# Designing a minibinder for an archaeal DsbA-like protein

A phenylalanine set between two cysteines, in a Cys-Pro-Phe-Cys motif, marks this site on an archaeal DsbA-like thioredoxin domain-containing protein. The binder is a helical miniprotein of 63 residues. Every structure here is computed, and every binding outcome is inferred from those structures without measurement.

Target sequence: MNKVIVFSDYSCPFCYLSKKALDMLVGKHDIKLEWIGYEIHPKIPEGGMTLPEMGFEEDYIDVIAGEIKKYALQFDMEINIPERFSNSHLALLLTELARDRGVFKEFNDRVYQDYWVRKIDISDITRLYSYLEELEISRSEIDVFLKTTARERFEENLKLVESYGVSAVPNFIINGKQLRGLQTYEDLKKAL

Starting binder: MSRRLKEFLEEIEKHYGKDDLAYLNAFMFGFQLIMKKGPEGLEILDRLSDEEFDEFVKRFLSQ

This is the structural model for those sequences.
């Protein structure tokens, strides 16, 4: 059994780009995956922000968008970068509920796909509730979790971020070895 | 784009080339610094002395 920890954020395009390699690793090997949410964009308000509003200069935006698309094409991934970036906080909290109910992968896949392929606002509470309701988690259960448990789990995850010295996402810990940033499937496999 | 960020990207490109994943990861570092701290995040990088910056680059190149 190989232990893999990934630190990830739904609002990070690089975390979405890393998902295919991670999914291949999990699908081809005996992996115990621990997915840890790390909110790297906490200042995005309700309604979202454009990259210029966040302080990105146009020349940087143009180059990084080109690099992201080049990588996606190289690895046969679809990515459609939204004009407004969503706050990921609620989606990250509800990932913990999905994990508790044994539907982590279904919820995680849906959020990444809807955000980075369909450009659906993942900060939309109505949208997130519907994802979980389709997975047979009631609105009442979601409300209780958010009121009683979500904050503590979020804080526990921040403690893990700190203890592993994680400063960016994606970040992988594979059998105790730390791999920072985007990794190929072969890079991840070599660390098993 | 800030001066230190440009210098960082140039050093990574020089060492690895533009087609290496390390180059995309260097852009990722700059992207996430702004996302976490806003535009003043790049000021942290720009305030590094030449020695501090050289050490930062060396650490990134080593992993």
């Amino acid at each position: 059994m190989n232990k893999v920890i990934v630190f990830s954020d739904y609002s990070c395009p690089f975390c979405y780009l890393s998902k295919k390699a991670l999914d291949m690793l999990v699908g081809k090997h005996d992996i115990k995956l621990e997915w840890i949410g790390y909110e790297i964009h906490p200042k995005i308000p309700e309604g979202g922000m454009t990259l210029p509003e966040m302080g990105f200069e146009e020349d940087y935006i143009d180059v990084i968008a080109g690099e992201i698309k080049k990588y996606a094409l190289q690895f046969d991934m679809e990515i459609n970068i939204p004009e407004r970036f969503s706050n990921s906080h609620l989606a990250l909290l509800l990932t913990e509920l999905a994990r508790d109910r044994g539907v982590f992968k279904e919820f995680n896949d849906r959020v990444y796909q809807d955000y980075w392929v369909r450009k659906i606002d993942i900060s939309d509470i109505t949208r997130l509730y519907s994802y979980l309701e389709e997975l047979e988690i009631s609105r009442s259960e979601i409300d209780v979790f958010l009121k009683t448990t979500a904050r503590e789990r979020f804080e526990e995850n921040l403690k893990l971020v700190e203890s592993y010295g994680v400063s960016a996402v994606p970040n992988f810990i594979i059998n105790g070895k730390q791999l920072r940033g985007l990794q190929t499937y072969e890079d991840l496999k070599k660390a098993l | 784009m800030s001066r230190r960020l440009k210098e960082f990207l140039e050093e990574i490109e020089k060492h690895y080339g533009k087609d290496d994943l390390a180059y995309l990861n260097a852009f990722m570092f700059g992207f996430q610094l702004i996302m976490k701290k806003g535009p003043e995040g790049l000021e942290i990088l720009d305030r590094l002395s030449d020695e501090e910056f050289d050490e930062f680059v060396k650490r990134f190149l080593s992993q």

The binder's second helix lies across the site. Its Leu24, Met28 and Phe31 pack on the target's Phe14, while its Asn25 and Gln32 hydrogen-bond to the target's backbone. Each variant is built from and compared with the parent sequence, the best design up to that point.

## 1. Binder positions 18 and 32

Here asparagine in place of Lys18, with leucine in place of Gln32, lowers predicted binding. Asn18 keeps the backbone hydrogen bond to the target's Lys70. Gln32 packs on the target's Ile40, Ala168 and Val169 and hydrogen-bonds to the Val169 backbone, whereas leucine has no polar group and only grazes them. That loss is the likelier cause, though neither substitution is tested alone.

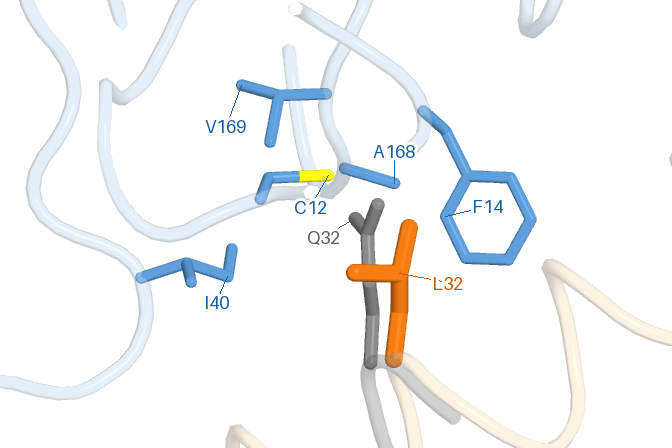
Leucine in place of Gln32 near the target's Ile40, Ala168 and Val169, with the old side chain gray, the new one orange and target residues blue. The close-ups each come from a single predicted structure, whose polar contacts are dashed; the text counts only contacts that most of the models share.

## 2. Binder positions 18 and 21

For arginine in place of Lys18 and glutamine in place of Leu21, the model expects binding to fall. Arg18 loses the backbone bond to the target's Lys70. Leu21 packs on the target's Tyr71, Leu182 and Gln183; glutamine instead hydrogen-bonds to Asp187 and the Leu182 backbone. These polar bonds may not repay the lost hydrophobic packing.

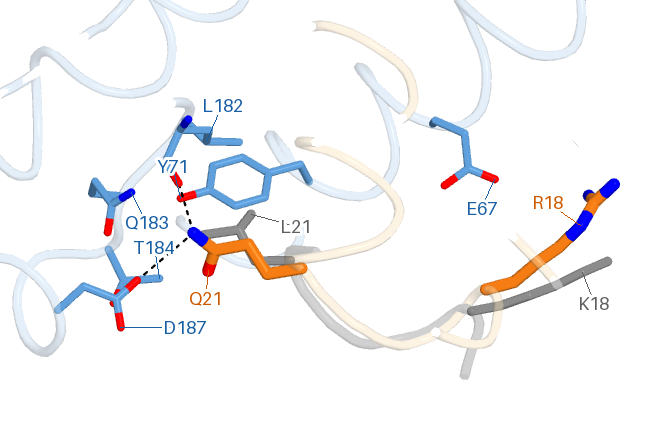
Glutamine in place of Leu21 and arginine in place of Lys18, with the target's Glu67, Tyr71, Leu182 and Asp187.

## 3. Binder positions 19 and 25

The entry for glutamate in place of Asp19 and aspartate in place of Asn25 lists the predicted effect on binding as strongly unfavorable. No reliable pose emerges. In the parent, Asp19 forms a salt bridge with the target's Lys70, and Asn25 hydrogen-bonds to the target's Leu182 backbone. Aspartate lacks the amide donor and would put a charge at this close contact, a plausible but unproven cause.

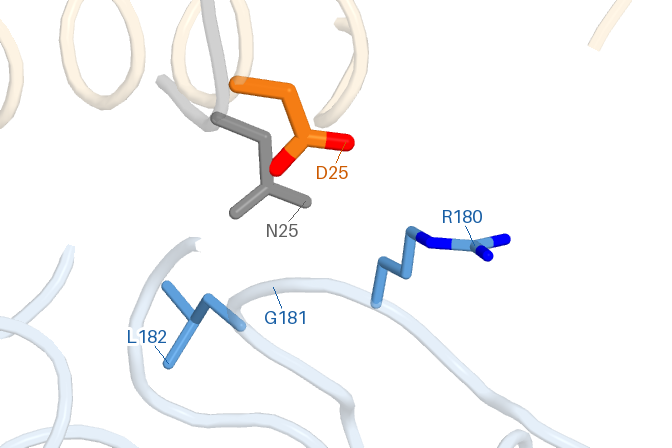
Aspartate in place of Asn25 beside the target's Arg180, Gly181 and Leu182.

## 4. Binder positions 18 and 32

Here tyrosine in place of Lys18, with leucine in place of Gln32, sharply lowers predicted binding. Leu32 again makes only glancing contact, and Tyr18 loses the backbone bond to the target's Lys70. Only position 18 separates this from variant 1, so the deeper drop points to tyrosine fitting this loop less well than asparagine.

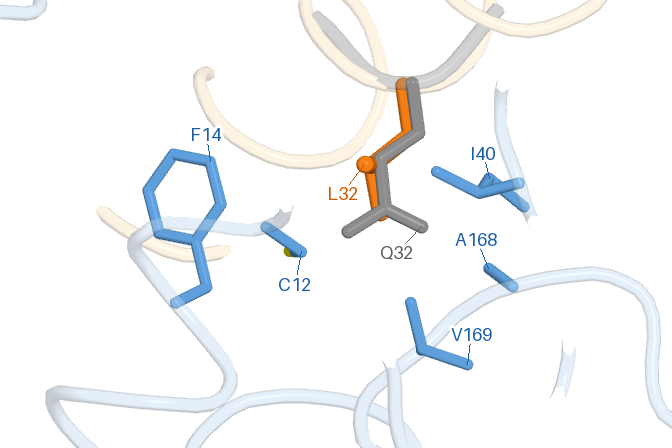
Leucine in place of Gln32 among the target's Cys12, Phe14, Ile40, Ala168 and Val169.

## 5. Binder position 29

For alanine in place of Phe29, the model expects binding to rise. The phenylalanine has no stable target contact, and alanine merely brushes the target's Ala168, but the pose shifts. The binder's Met1 and Leu5 now pack on the target's Phe56, while its Lys18 and Asp19 release the target's Lys70. Removing bulk may let the helices settle differently. This variant becomes the parent sequence.

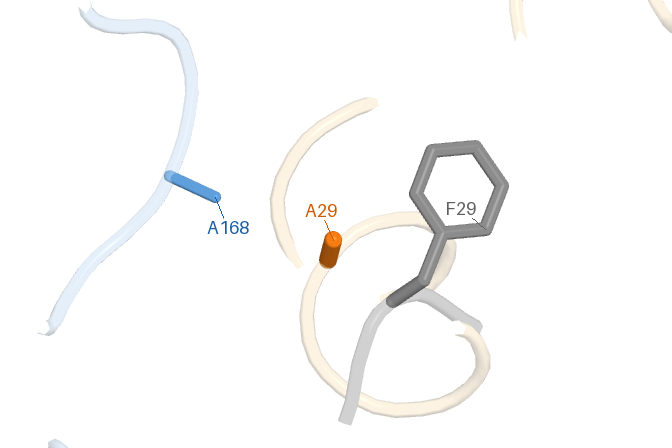
Alanine in place of Phe29 near the target's Ala168.

## 6. Binder positions 24 and 27

The entry for isoleucine in place of Leu24 and glutamate in place of Phe27 lists the predicted effect as strongly unfavorable. Ile24 retains leucine's packing on the target's Phe14, Glu67 and Tyr71. Phe27 rests on the target's Phe56, Tyr60 and Ile64; glutamate keeps only Ile64 and approaches the negatively charged Glu67. Lost aromatic packing and repulsion probably both contribute.

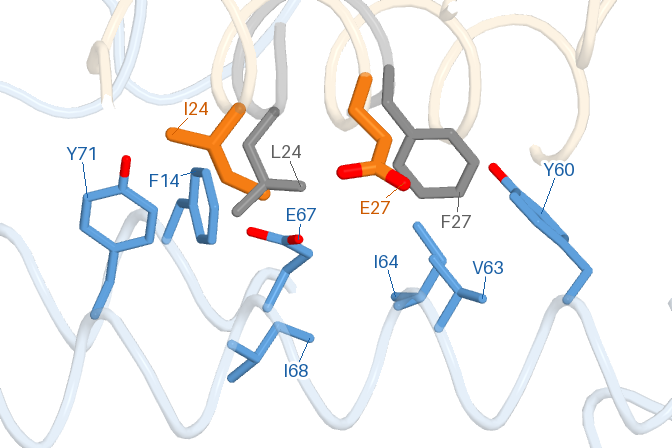
Isoleucine in place of Leu24 and glutamate in place of Phe27, with the target's Phe14, Tyr60, Ile64, Glu67 and Tyr71.

## 7. Binder position 32

Here histidine in place of Gln32 lowers predicted binding. It preserves the hydrogen bond to the target's Val169 backbone and adds packing on the target's Cys12 and His41, so the contacts do not explain the decline. Perhaps a flexible amide fits here better than a rigid ring.

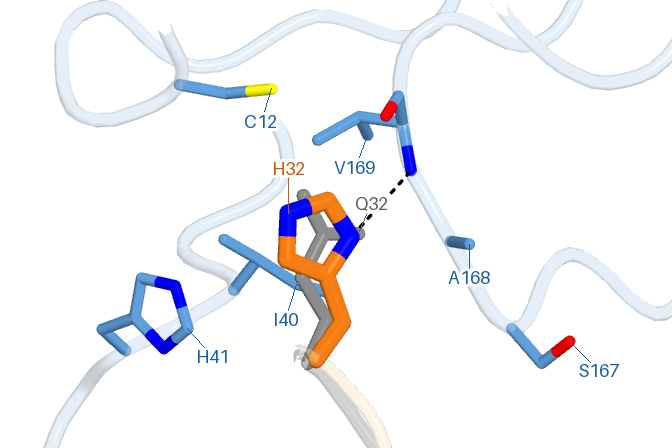
Histidine in place of Gln32 among the target's Cys12, Ile40, His41 and Val169.

## 8. Binder positions 27 and 29

For tyrosine in place of both Phe27 and Ala29, the model expects binding to hold about level. Tyr27 leaves the target's Phe56 but packs on Tyr60, Val63 and Ile64, while Tyr29 finds no lasting partner. The pose shifts, restoring the bonds to the target's Lys70 and pulling the binder's Met1 and Leu5 off Phe56. These changes may offset each other, and the parent sequence stays.

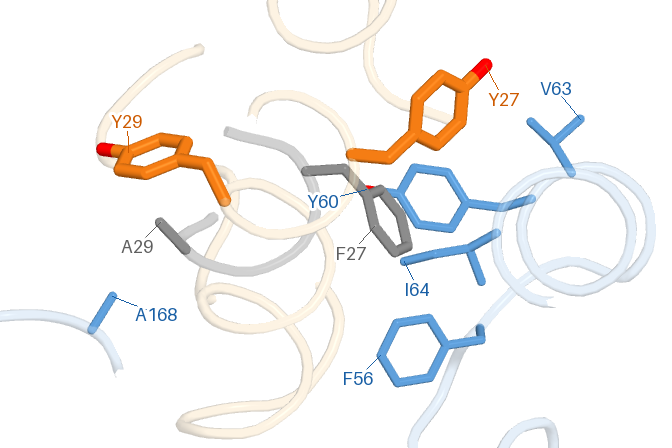
Tyrosine in place of Phe27 and Ala29, with the target's Phe56, Tyr60, Ile64 and Ala168.

## 9. Binder positions 5 and 32

The entry for methionine in place of Leu5 and arginine in place of Gln32 lists the predicted effect as strongly unfavorable. The model cannot place this binder with confidence. In the parent, Leu5 packs on the target's Phe56 and Gln32 bonds to the target's Val169 backbone. Arginine may be too long and too charged for glutamine's niche, although methionine could share the blame.

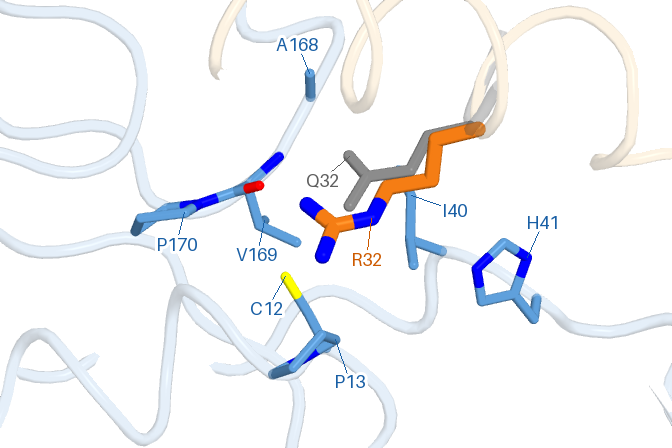
Arginine in place of Gln32, superimposed on the parent's pose, near the target's Cys12, Ile40, His41 and Val169.

## 10. Binder positions 24 and 33

Here methionine in place of Leu24, with isoleucine in place of Leu33, raises predicted binding. Met24 keeps leucine's partners, the target's Phe14, Glu67 and Tyr71, and its flexible chain may fit between them more closely. Ile33 packs on the target's Ser167, where leucine has no consistent contact. Either could be responsible, and both enter the parent sequence.

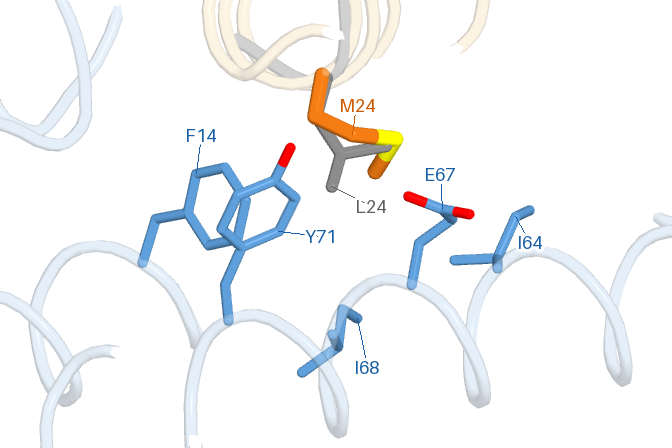
Methionine in place of Leu24 beside the target's Phe14, Glu67 and Tyr71.

## 11. Binder positions 6 and 29

For leucine in place of both Lys6 and Ala29, the model expects binding to fall steeply. Neither leucine holds a target contact, yet the pose shifts. The bonds to the target's Lys70 return, while the binder's Phe27 leaves the target's Phe56 and its Leu21 loses a backbone bond to the target's Tyr71. Bulk at position 29 may steer the pose, but variant 8 tolerates tyrosine there, so size alone cannot explain the drop.

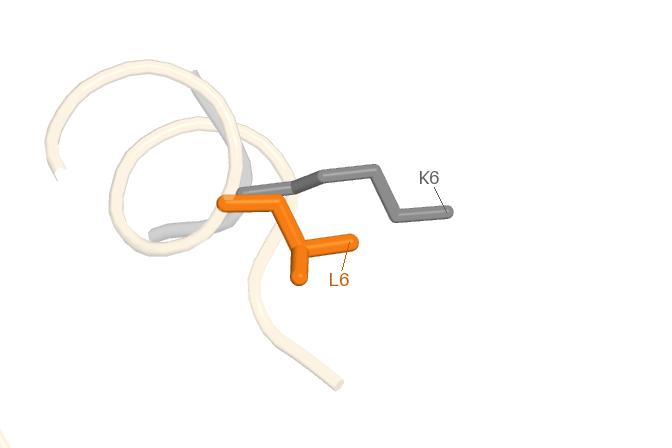
Leucine in place of Lys6, with the parent superimposed on the variant's pose and no target residue near enough to draw.

## 12. Binder position 27

The entry for tyrosine in place of Phe27 lists the predicted effect as unfavorable. Phenylalanine packs on the target's Phe56 and Ile64, but tyrosine keeps only Ile64. Its hydroxyl may be awkward in this hydrophobic patch. The level result in variant 8 comes with a different parent, a second substitution and a shifted pose.

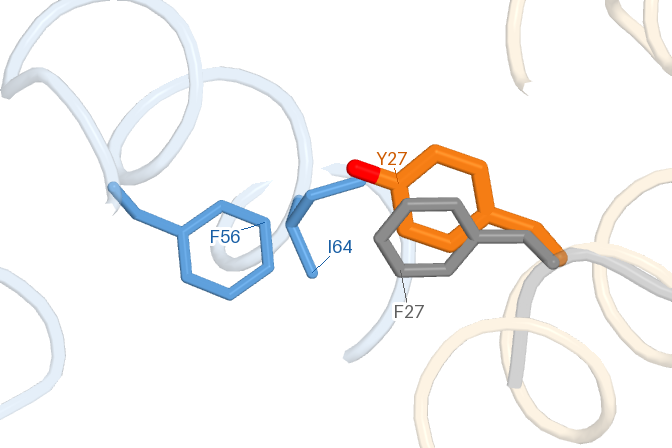
Tyrosine in place of Phe27 beside the target's Phe56 and Ile64.

## 13. Binder positions 6 and 31

Here glutamate in place of Lys6, with proline in place of Phe31, greatly lowers predicted binding. Lys6 has no steady partner in this parent, whereas Glu6 sits near the like charge of the target's Glu57. Phe31 packs on the target's His41 and Phe56, and proline keeps only Phe56. Proline also lacks the backbone hydrogen a helix needs, so both substitutions are plausible liabilities.

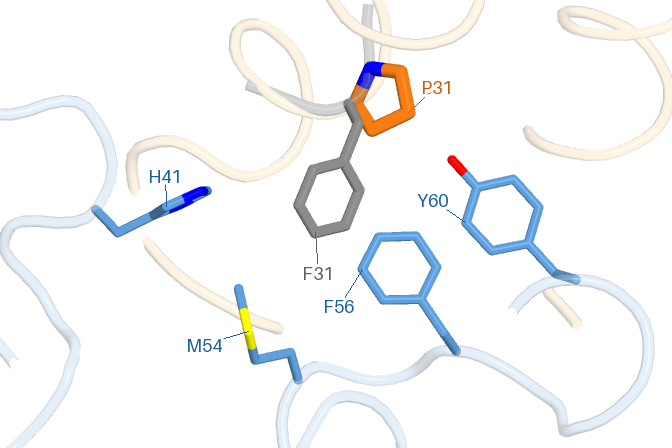
Proline in place of Phe31, with the target's His41, Met54, Phe56 and Tyr60.

## 14. Binder positions 24 and 33

For glutamate in place of Met24 and valine in place of Ile33, the model expects binding to fall. Val33 still packs on the target's Ser167. Glu24 retains the target's Phe14, Glu67 and Tyr71 as neighbors, but brings a negative charge beside Glu67. Unchanged partners can thus conceal a probable chemical mismatch.

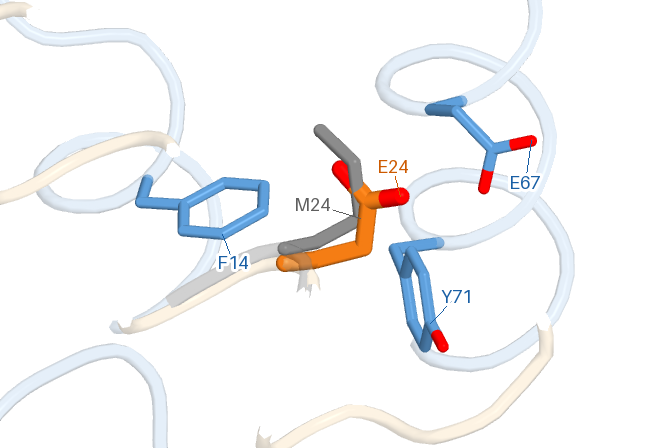
Glutamate in place of Met24 beside the target's Phe14, Glu67 and Tyr71.

## 15. Binder positions 9 and 37

The entry for isoleucine in place of Leu9 and aspartate in place of Lys37 lists the predicted effect as favorable. Ile9 packs on the target's Tyr60, as leucine does, and position 37 still only skims the target's Lys43. The contacts leave the gain unexplained, though reversing the charge near Lys43 could help. Both substitutions join the parent sequence.

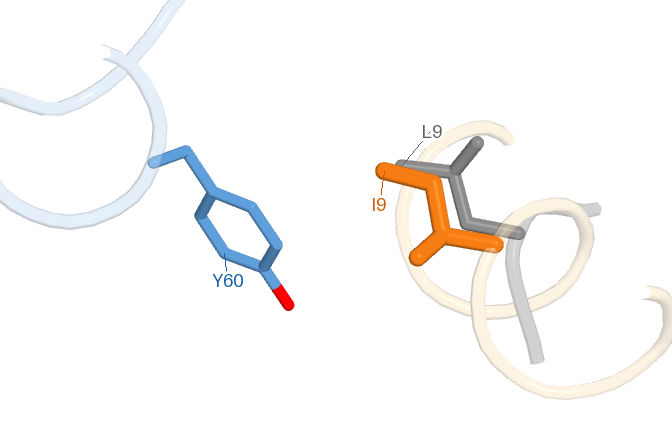
Isoleucine in place of Leu9 beside the target's Tyr60.

## 16. Binder positions 20 and 27

Here serine in place of both Asp20 and Phe27 sharply lowers predicted binding. Position 20 loses only a faint contact with the target's Tyr71. Ser27 makes a backbone hydrogen bond to the target's Tyr60 but abandons the packing on Phe56 and Ile64. The pose shifts, taking the binder's Met1 and Leu5 off Phe56 too. Serine is probably too small and polar to replace the ring.

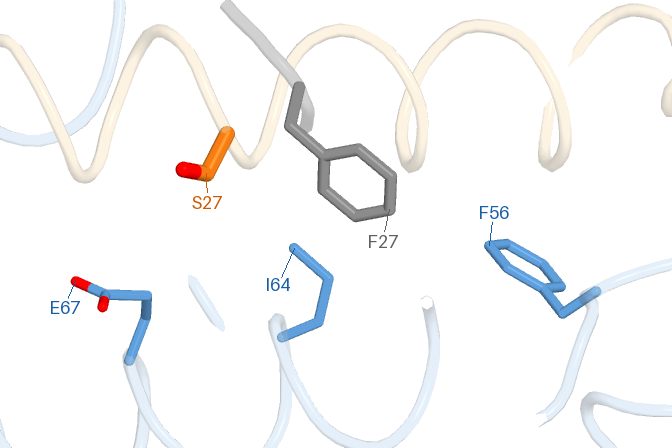
Serine in place of Phe27, with the target's Phe56, Ile64 and Glu67.

## What this target wants

The best design is variant 15, which carries Ile9, Met24, Ala29, Ile33 and Asp37. Its interface is modelled confidently, and its predicted binding is far better than the starting binder's.

Final binder: MSRRLKEFIEEIEKHYGKDDLAYMNAFMAGFQIIMKDGPEGLEILDRLSDEEFDEFVKRFLSQ

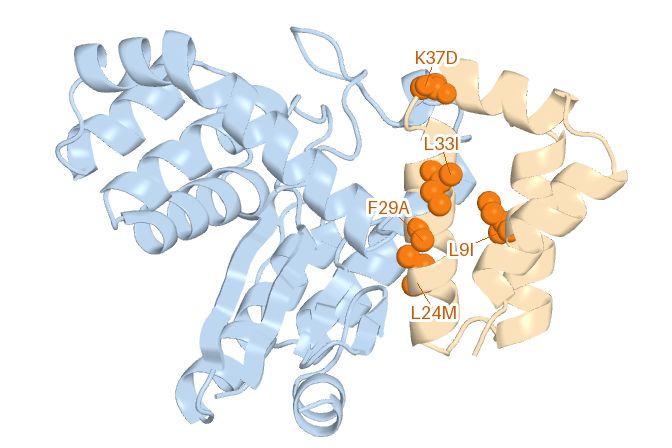
The final complex, with the target pale blue, the binder pale orange and side chains that differ from the start as orange spheres.

The predictions favor a hydrophobic face on the binder's second helix. Leu21, Met24 and Met28 cover the target's Phe14, and the binder's Phe27 and Phe31 meet the target's Phe56. From the binder's N-terminal end, Met1, Leu5 and Ile9 add packing around the target's Phe56 and Tyr60, and Lys6 pairs with the target's Glu57.

They also favor neutral amides at binder positions 25 and 32, bonded to the target's Leu182 and Val169 backbone, along with a small alanine at 29 and an isoleucine at 33 against the target's Ser167. They disfavor acidic residues at binder positions 6, 24 and 27, near the target's Glu57 and Glu67, as well as proline in the binding helix and polar replacements for its hydrophobic face. Most of these preferences rest on paired substitutions; only those for Phe27, Ala29 and Gln32 have support from single changes.